Fitting a minibinder to tubulin-specific chaperone A

This site on tubulin-specific chaperone A from Oomycota poses a mixed chemical problem: its helices present aromatic and aliphatic side chains among charged ones. A binder has to cover the oily surface while leaving the charges with water or a partner. Both the structures and the outcomes below are computed predictions, plausible but untested by experiment.

Target sequence: MAERQFKIKVGTLRRCVMHWFVVAISTAYTVVFRVKKDLEYYAKEHAAQQDKIAKMRADGKDEHDIRKQEEVLVETETMLPDCQSRLKEAATDVSNFIKAHRDEVESLEIFKEAQELLTAIPTPHQ

Starting binder, 71 residues: MRRSENREKAEKAQERLERFIEEVKELLRENEIDEEDREFLETALDFLEDAQYFFEKYDIEDDSVLEAFAQ

Structure prediction before any mutation:
Amino acid sequence: MAERQFKIKVGTLRRCVMHWFVVAISTAYTVVFRVKKDLEYYAKEHAAQQDKIAKMRADGKDEHDIRKQEEVLVETETMLPDCQSRLKEAATDVSNFIKAHRDEVESLEIFKEAQELLTAIPTPHQ
Amino acid sequence: MRRSENREKAEKAQERLERFIEEVKELLRENEIDEEDREFLETALDFLEDAQYFFEKYDIEDDSVLEAFAQ
Repeated sequence: MAERQFKIKVGTLRRCVMHWFVVAISTAYTVVFRVKKDLEYYAKEHAAQQDKIAKMRADGKDEHDIRKQEEVLVETETMLPDCQSRLKEAATDVSNFIKAHRDEVESLEIFKEAQELLTAIPTPHQ
Repeated sequence: MRRSENREKAEKAQERLERFIEEVKELLRENEIDEEDREFLETALDFLEDAQYFFEKYDIEDDSVLEAFAQ
């Protein structure tokens, strides 16, 4: 390939790769944000279900109805550790990704948003 | 329907990413590459392959992300 033709192709790639930087960071942000929202939802549902069962027992509700609610609670309890694990994994993956490529992406507005989102997530090694 | 359309768009965007990665690899096979261009191509390849791994690992169905992919 002629040197001039090679340089033109590299120049075109330099402009195209910036698009992929934006897409990759936006995707990473969206993944973490959605998993975080899911965890928040299930954590609230879990607490509400515990309160509901406690009130049913205090009110002397039918045991069959209480057992049905306990089955819902068990389902939520199963989903919480999975959501927590997925959030930890996603946050770690995004953190590693932006650290590895900071020089290429730190000028992007979405990079700042991703950093702010990551700081809002509880530290996973606790 | 809408979910199917977004997944098809995401798959097409991943195919374009794969072609872009192959194009970078092809340029890296050239005999004489100056240091600045080699550093760029290797950095871009490293980033794009990390991005490809991330996209394959996570399901991408957010409309705003898919619109950026489609360009």

Each mutant is made from the reference, the best design so far, and compared with it. Mutations are always in the binder and carry forward only when a mutant becomes the reference.

Problem: Should changing isoleucine 33 to tryptophan and valine 65 to serine weaken binding?

Solution: Yes, binding is predicted to weaken. Loop residue Trp33 keeps target Phe6 and adds Val10, but Ser65 in helix 3 gives up valine's packing against target Thr27 and Thr30. Losing that nonpolar contact may hurt, though either mutation could be responsible.

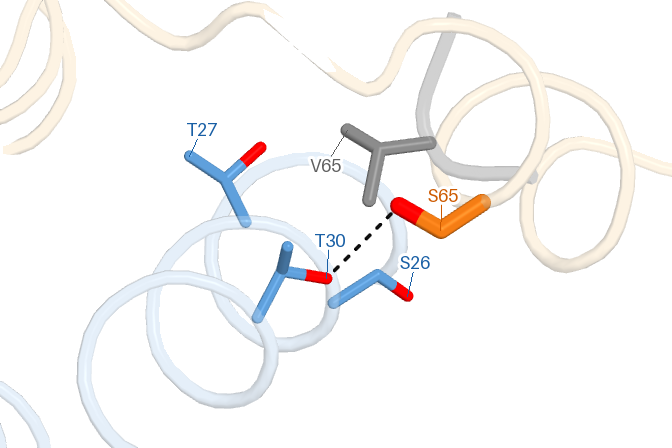
Valine 65 to serine near target Thr27 and Thr30, with the old side chain gray, the new one orange and target residues blue. Each close-up shows one of several predicted models, with close polar atoms joined by dashes; the description keeps to bonds found in a majority of the models.

Problem: Suppose glutamate 30 to valine and aspartate 46 to threonine are present. Is the binder poorer?

Solution: No, it is predicted to be about as good. Val30 rests on target Phe6 as glutamate does, and position 46 only grazes target His101 either way.

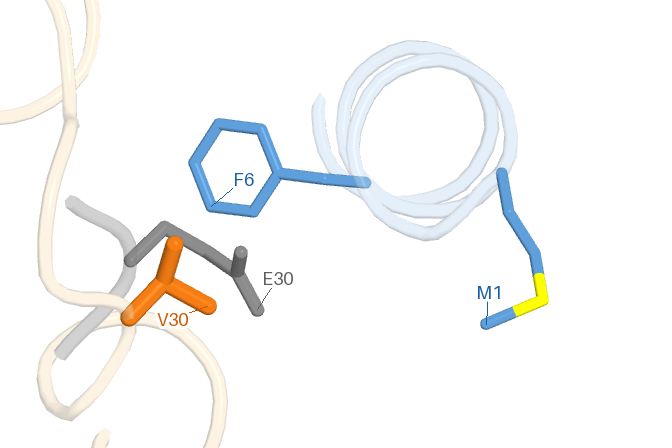
Glutamate 30 to valine, with target Met1 and Phe6.

Problem: If the reference acquires alanine 13 to leucine and glutamate 61 to proline, which way does binding move?

Solution: Probably nowhere; the prediction stays flat. The longer Leu13 settles against target Trp20, which alanine hardly reaches, and Pro61 brushes target Arg34. The added contact brings no evident benefit.

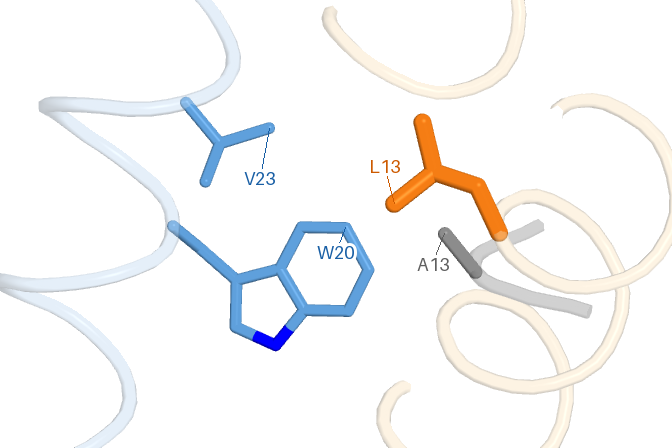
Alanine 13 to leucine, with target Trp20 and Val23.

Problem: Leucine 27 to lysine with glutamate 30 to arginine impairs recognition. True?

Solution: True, according to the prediction. Leu27 in helix 1 lies against target Met1, Phe6, Lys9 and Leu13, whereas Lys27 only skims Leu13, and Arg30 lets go of target Phe6. Positive charges probably suit this oily, lysine-bordered patch poorly.

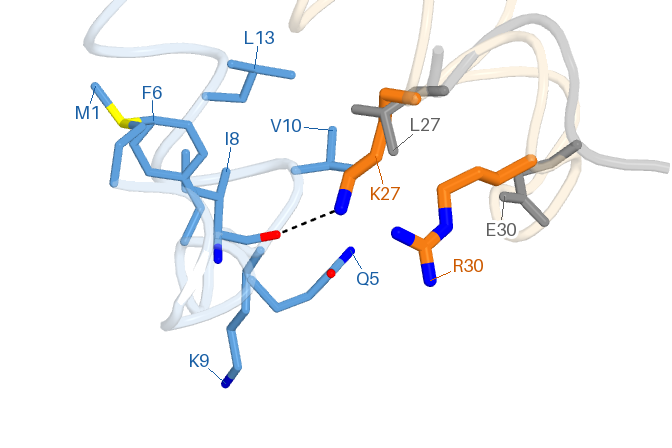
Leucine 27 to lysine and glutamate 30 to arginine, with target Met1, Phe6, Lys9 and Leu13.

Problem: Should the phenylalanine 54 to leucine mutant bind worse than the reference?

Solution: No, predicted binding is about the same. Phe54 in helix 2 meets target Thr27, Ala28, Val31, Asp93 and Val94, while leucine meets target Phe97 instead. The contacts do not explain why this exchange costs nothing apparent.

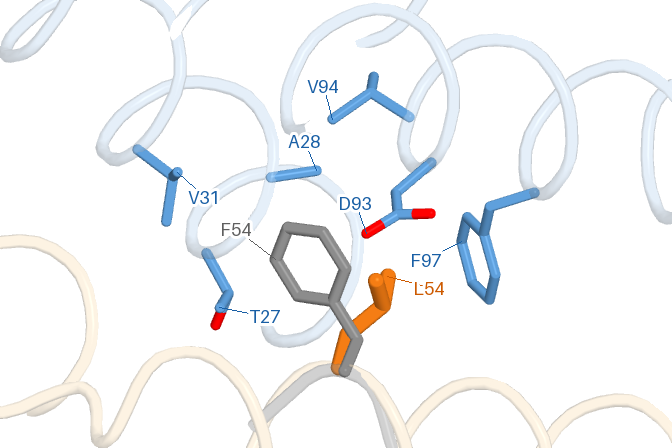
Phenylalanine 54 to leucine, with target Thr27, Ala28, Val31, Asp93, Val94 and Phe97.

Problem: Suppose we change alanine 44 to tyrosine and aspartate 50 to phenylalanine. Does the binder become poorer?

Solution: No, it is predicted to be better, and becomes the reference. Alanine scarcely reaches target Val17, but Tyr44 spans target Leu13, Val17 and Trp20. Phe50 gives up aspartate's hydrogen bond to target His101, keeps Phe97 and adds Ala28, Asp93 and Val94. Both helix 2 rings plausibly bury more nonpolar surface, and their contributions cannot be separated.

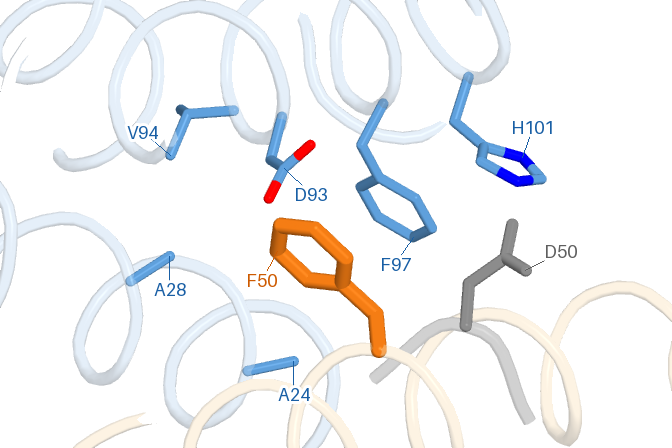
Aspartate 50 to phenylalanine, with target Ala28, Asp93, Val94, Phe97 and His101.

Problem: Given leucine 27 to phenylalanine and leucine 48 to valine, where does binding go?

Solution: Sharply downward, the model predicts. Phe27 keeps target Phe6 but trades Met1 and Lys9 for Glu3. Val48 loses a faint touch on target Trp20, and binder Phe20 also leaves that ring. The bulkier Phe27 may displace helix 1, although the shorter Val48 could contribute.

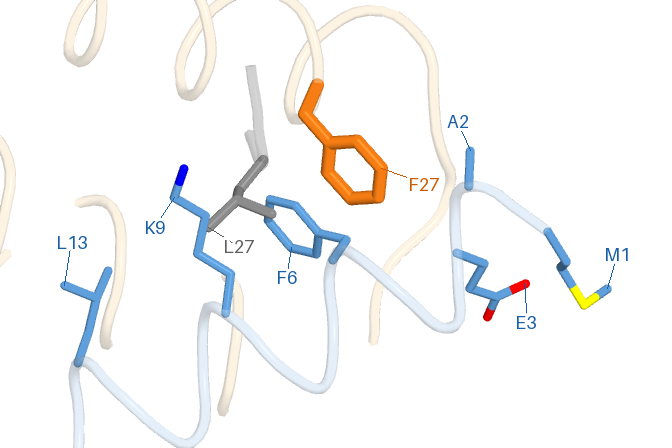
Leucine 27 to phenylalanine, with target Met1, Glu3, Phe6 and Lys9.

Problem: In the present reference, phenylalanine 54 to leucine impairs recognition. True?

Solution: Not true; predicted recognition improves, and this mutant becomes the reference. Leu54 keeps target Ala28 and adds Thr27, releasing Val31, Asp93 and Val94. Binder Asp46 and Tyr58 gain hydrogen bonds to target His101 and Asp93 respectively, and binder Asp62 forms a salt bridge with target Arg34. With binder Phe50 now covering much the same patch, a smaller residue at 54 may relieve crowding, which would explain why the same mutation is neutral in the starting design.

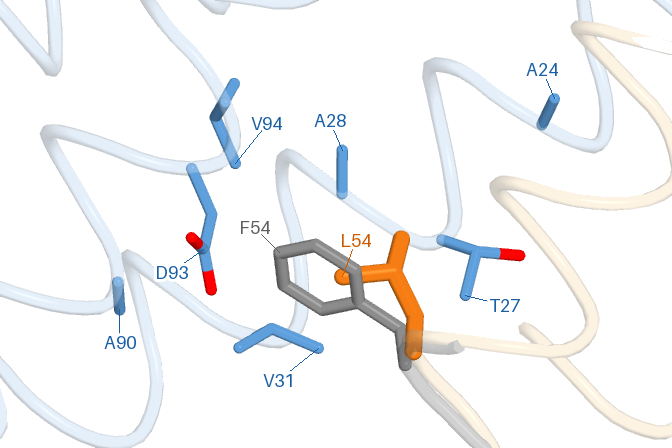
Phenylalanine 54 to leucine, with target Thr27, Ala28, Val31, Asp93 and Val94.

Problem: Should a mutant with aspartate 46 to lysine and phenylalanine 50 to leucine bind worse?

Solution: Yes, far worse in the prediction. It removes aspartate's hydrogen bond to target His101 and the ring lying against target Ala28, Asp93, Val94 and Phe97. The mutant cannot be placed reliably on the target, so its contacts offer no explanation.

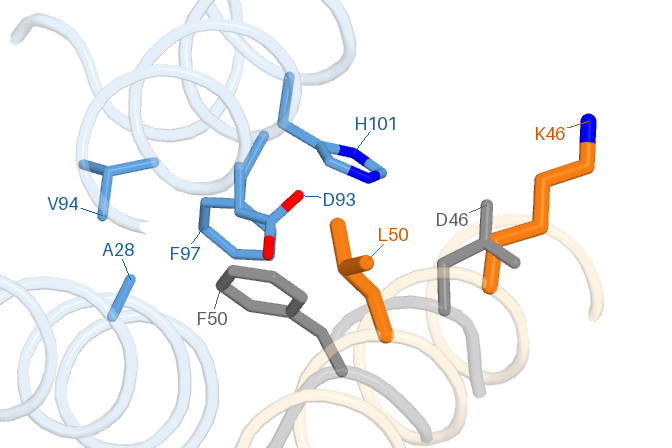
Phenylalanine 50 to leucine and aspartate 46 to lysine, with target Ala28, Phe97 and His101.

Problem: Suppose phenylalanine 47 to valine accompanies leucine 48 to phenylalanine. Is this a poorer binder?

Solution: No, it is modelled as a better one and becomes the reference. Val47 exchanges phenylalanine's broad reach, including target Phe21, Phe97 and His101, for just Trp20 and Phe21. Phe48 lies on target Trp20, as leucine does. Moving the ring along one position may fit this aromatic surface better, though neither mutation is tested alone.

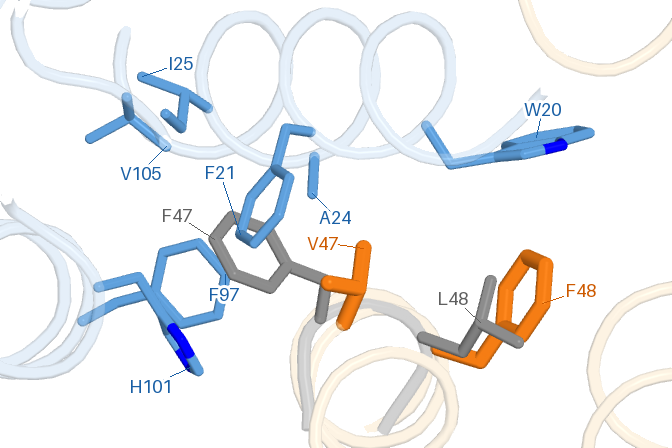
Phenylalanine 47 to valine and leucine 48 to phenylalanine, with target Trp20, Phe21, Phe97 and His101.

Problem: If the reference takes on leucine 27 to histidine and tyrosine 44 to valine, how does binding shift?

Solution: Downward, the model suggests. His27 retains target Phe6 but loses Met1 and Lys9, while Val44 retains target Leu13 but loses Val17 and Trp20. Reduced nonpolar cover is a likely cause, at either position or both.

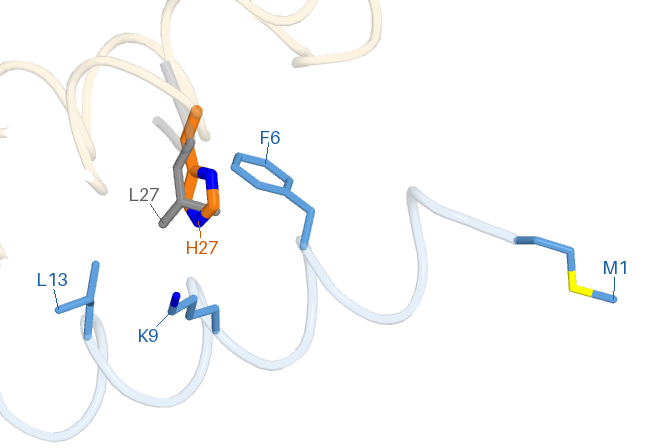
Leucine 27 to histidine, with target Met1, Phe6 and Lys9.

Problem: Leucine 41 to tyrosine plus aspartate 46 to serine impairs recognition. True?

Solution: True, and the predicted loss is large. Tyr41 adds target Leu13 to leucine's contacts with Phe6 and Val10, but Ser46 loses the hydrogen bond to target His101, and binder Asp37 loses its salt bridge to target Lys7. The extra bulk, the lost polar pairings or both may be responsible.

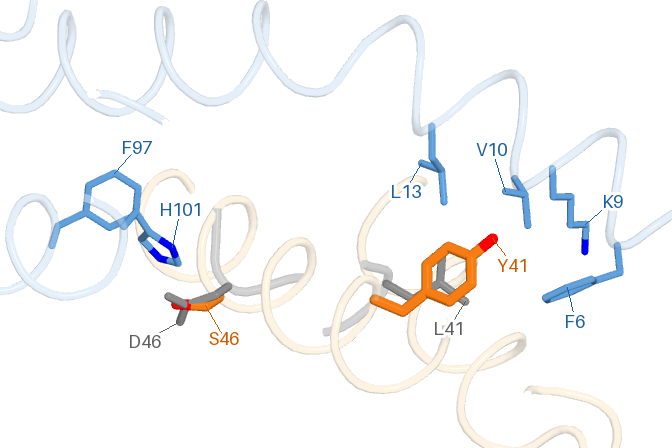
Leucine 41 to tyrosine and aspartate 46 to serine, with target Phe6, Val10, Leu13 and His101.

Problem: Should tyrosine 53 to histidine make binding worse?

Solution: No, it is expected to stay about the same. Histidine loses tyrosine's packing against target Asp93 but still hydrogen bonds to it, which may be sufficient here.

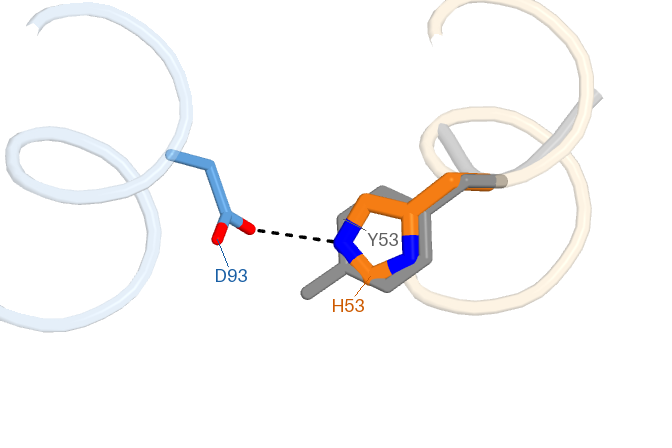
Tyrosine 53 to histidine, with target Asp93.

Problem: Suppose the binder carries leucine 41 to glutamine and valine 65 to tyrosine. Is it poorer?

Solution: Yes, it is predicted to be much poorer, with no trustworthy bound arrangement. In the reference, Leu41 covers target Phe6 and Val10, and Val65 fits against target Thr27 and Thr30. A polar amide at the first site or a large ring at the second might disrupt the fit, but this is conjecture.

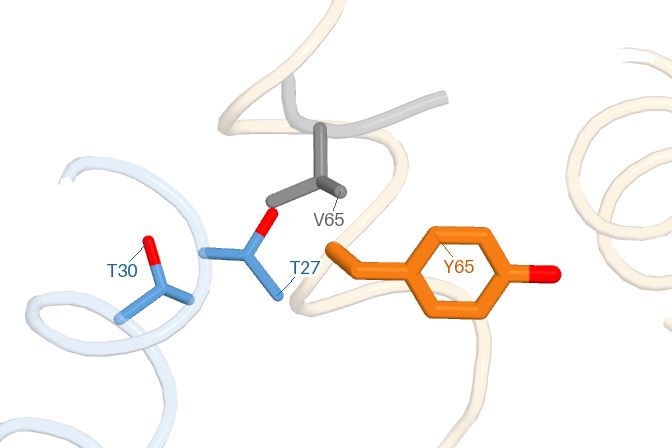
Valine 65 to tyrosine, with target Thr27 and Thr30.

Problem: With tyrosine 44 to leucine and phenylalanine 69 to methionine, which direction does binding take?

Solution: Probably neither; modelled binding holds level. Leu44 keeps target Leu13 while losing Val17 and Trp20, and Met69 preserves phenylalanine's contacts with target Trp20 and Val23. Neither ring seems essential when a sizeable nonpolar chain replaces it.

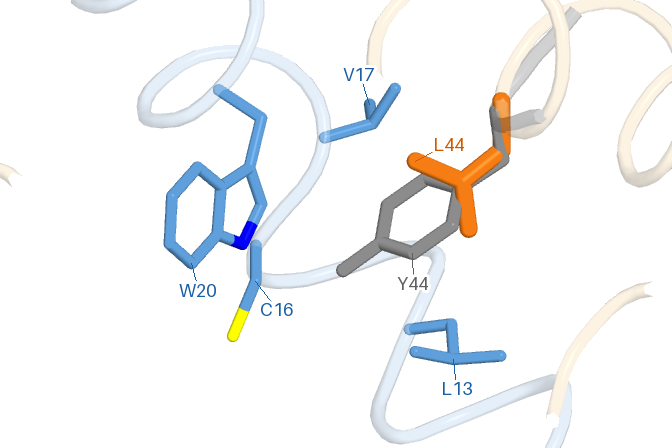
Tyrosine 44 to leucine, with target Leu13, Val17 and Trp20.

Problem: Glutamate 30 to glutamine impairs recognition. True?

Solution: Not true; predicted recognition stays steady. Gln30 remains on target Phe6 and adds a hydrogen bond to the backbone of target Met1. Such a bond at a chain end may gain little over bonding to water.

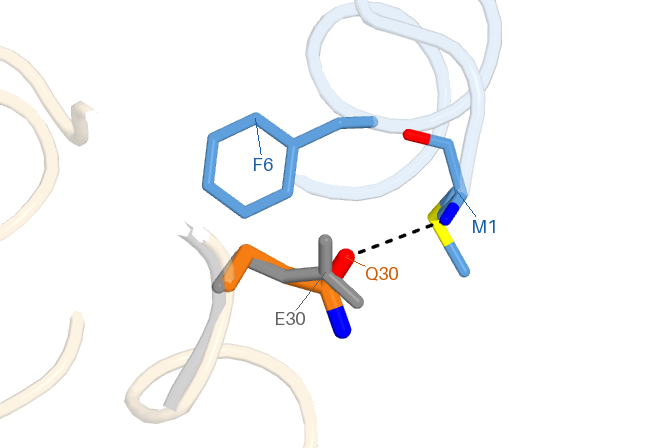
Glutamate 30 to glutamine, with target Met1 and Phe6.

Problem: Should the phenylalanine 50 to tryptophan mutant bind less well than the reference?

Solution: Yes, computed binding is worse. Trp50 keeps target Ala28 and Phe97, leaves Asp93 and adds Ala24 and Ile25. Binder Tyr58 loses its hydrogen bond to the backbone of target Ala90, and binder Ile60 leaves target Val31, suggesting that the larger ring unsettles the surrounding fit.

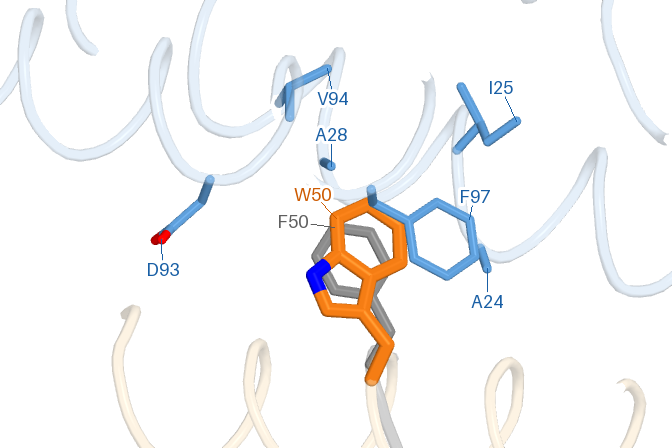
Phenylalanine 50 to tryptophan, with target Ala24, Ile25, Ala28 and Phe97.

Problem: Suppose we change glutamate 36 to threonine. Does the binder suffer?

Solution: No, it is predicted to be about as good as before. Both side chains merely graze target Arg14, so there is probably little to gain or lose.

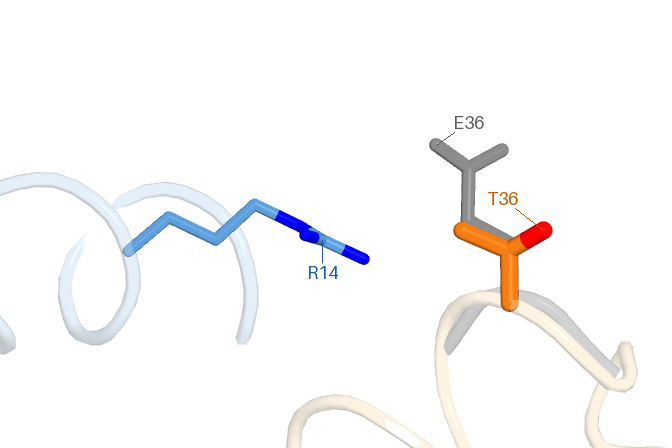
Glutamate 36 to threonine, with target Arg14.

The best design overall carries alanine 44 to tyrosine, phenylalanine 47 to valine, leucine 48 to phenylalanine, aspartate 50 to phenylalanine and phenylalanine 54 to leucine. It is predicted to bind far better than the starting design, with a confidently modelled interface.

Final sequence: MRRSENREKAEKAQERLERFIEEVKELLRENEIDEEDREFLETYLDVFEFAQYLFEKYDIEDDSVLEAFAQ

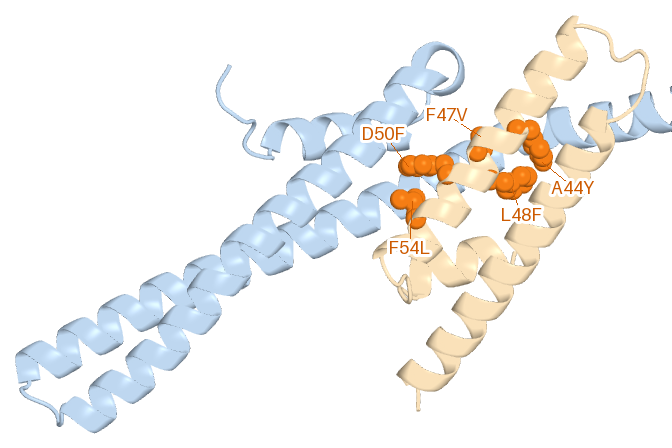
The whole final complex, with the target pale blue, the binder pale orange and side chains that differ from the start as orange spheres.

The predictions favor a nonpolar face on binder helix 2, with side chains sized to fit together. Binder Phe40, Leu41 and Tyr44 cover the target strip from Phe6 to Trp20, and leucine appears acceptable at 44. Binder Val47 and Phe48 suit target Trp20 and Phe21 as a pair. Near target Ala28 and Phe97, the preference is for phenylalanine at binder position 50 with the smaller leucine at 54. On the flanking helices, the favored residues are aliphatic: binder Leu27 against target Phe6, and binder Val65 against target Thr27 and Thr30.

Around this face, the favored design pairs binder Asp34 and Asp37 with target Lys7, binder Asp37 also with target Arg14, and binder Asp46 with target His101. Binder Tyr53, Lys57 and Tyr58 supply polar partners for target Asp93. Binder positions 30, 36 and 53 tolerate some substitution.

The predictions disfavor tryptophan at binder position 50. They also caution against charged or aromatic residues at 27, polar or bulky replacements at 41 and 65, and removing Asp46 once it bonds to target His101, although these warnings all rest on paired mutations. More contact is not reliably better, and a neutral mutation can be worth retrying after its neighbors change.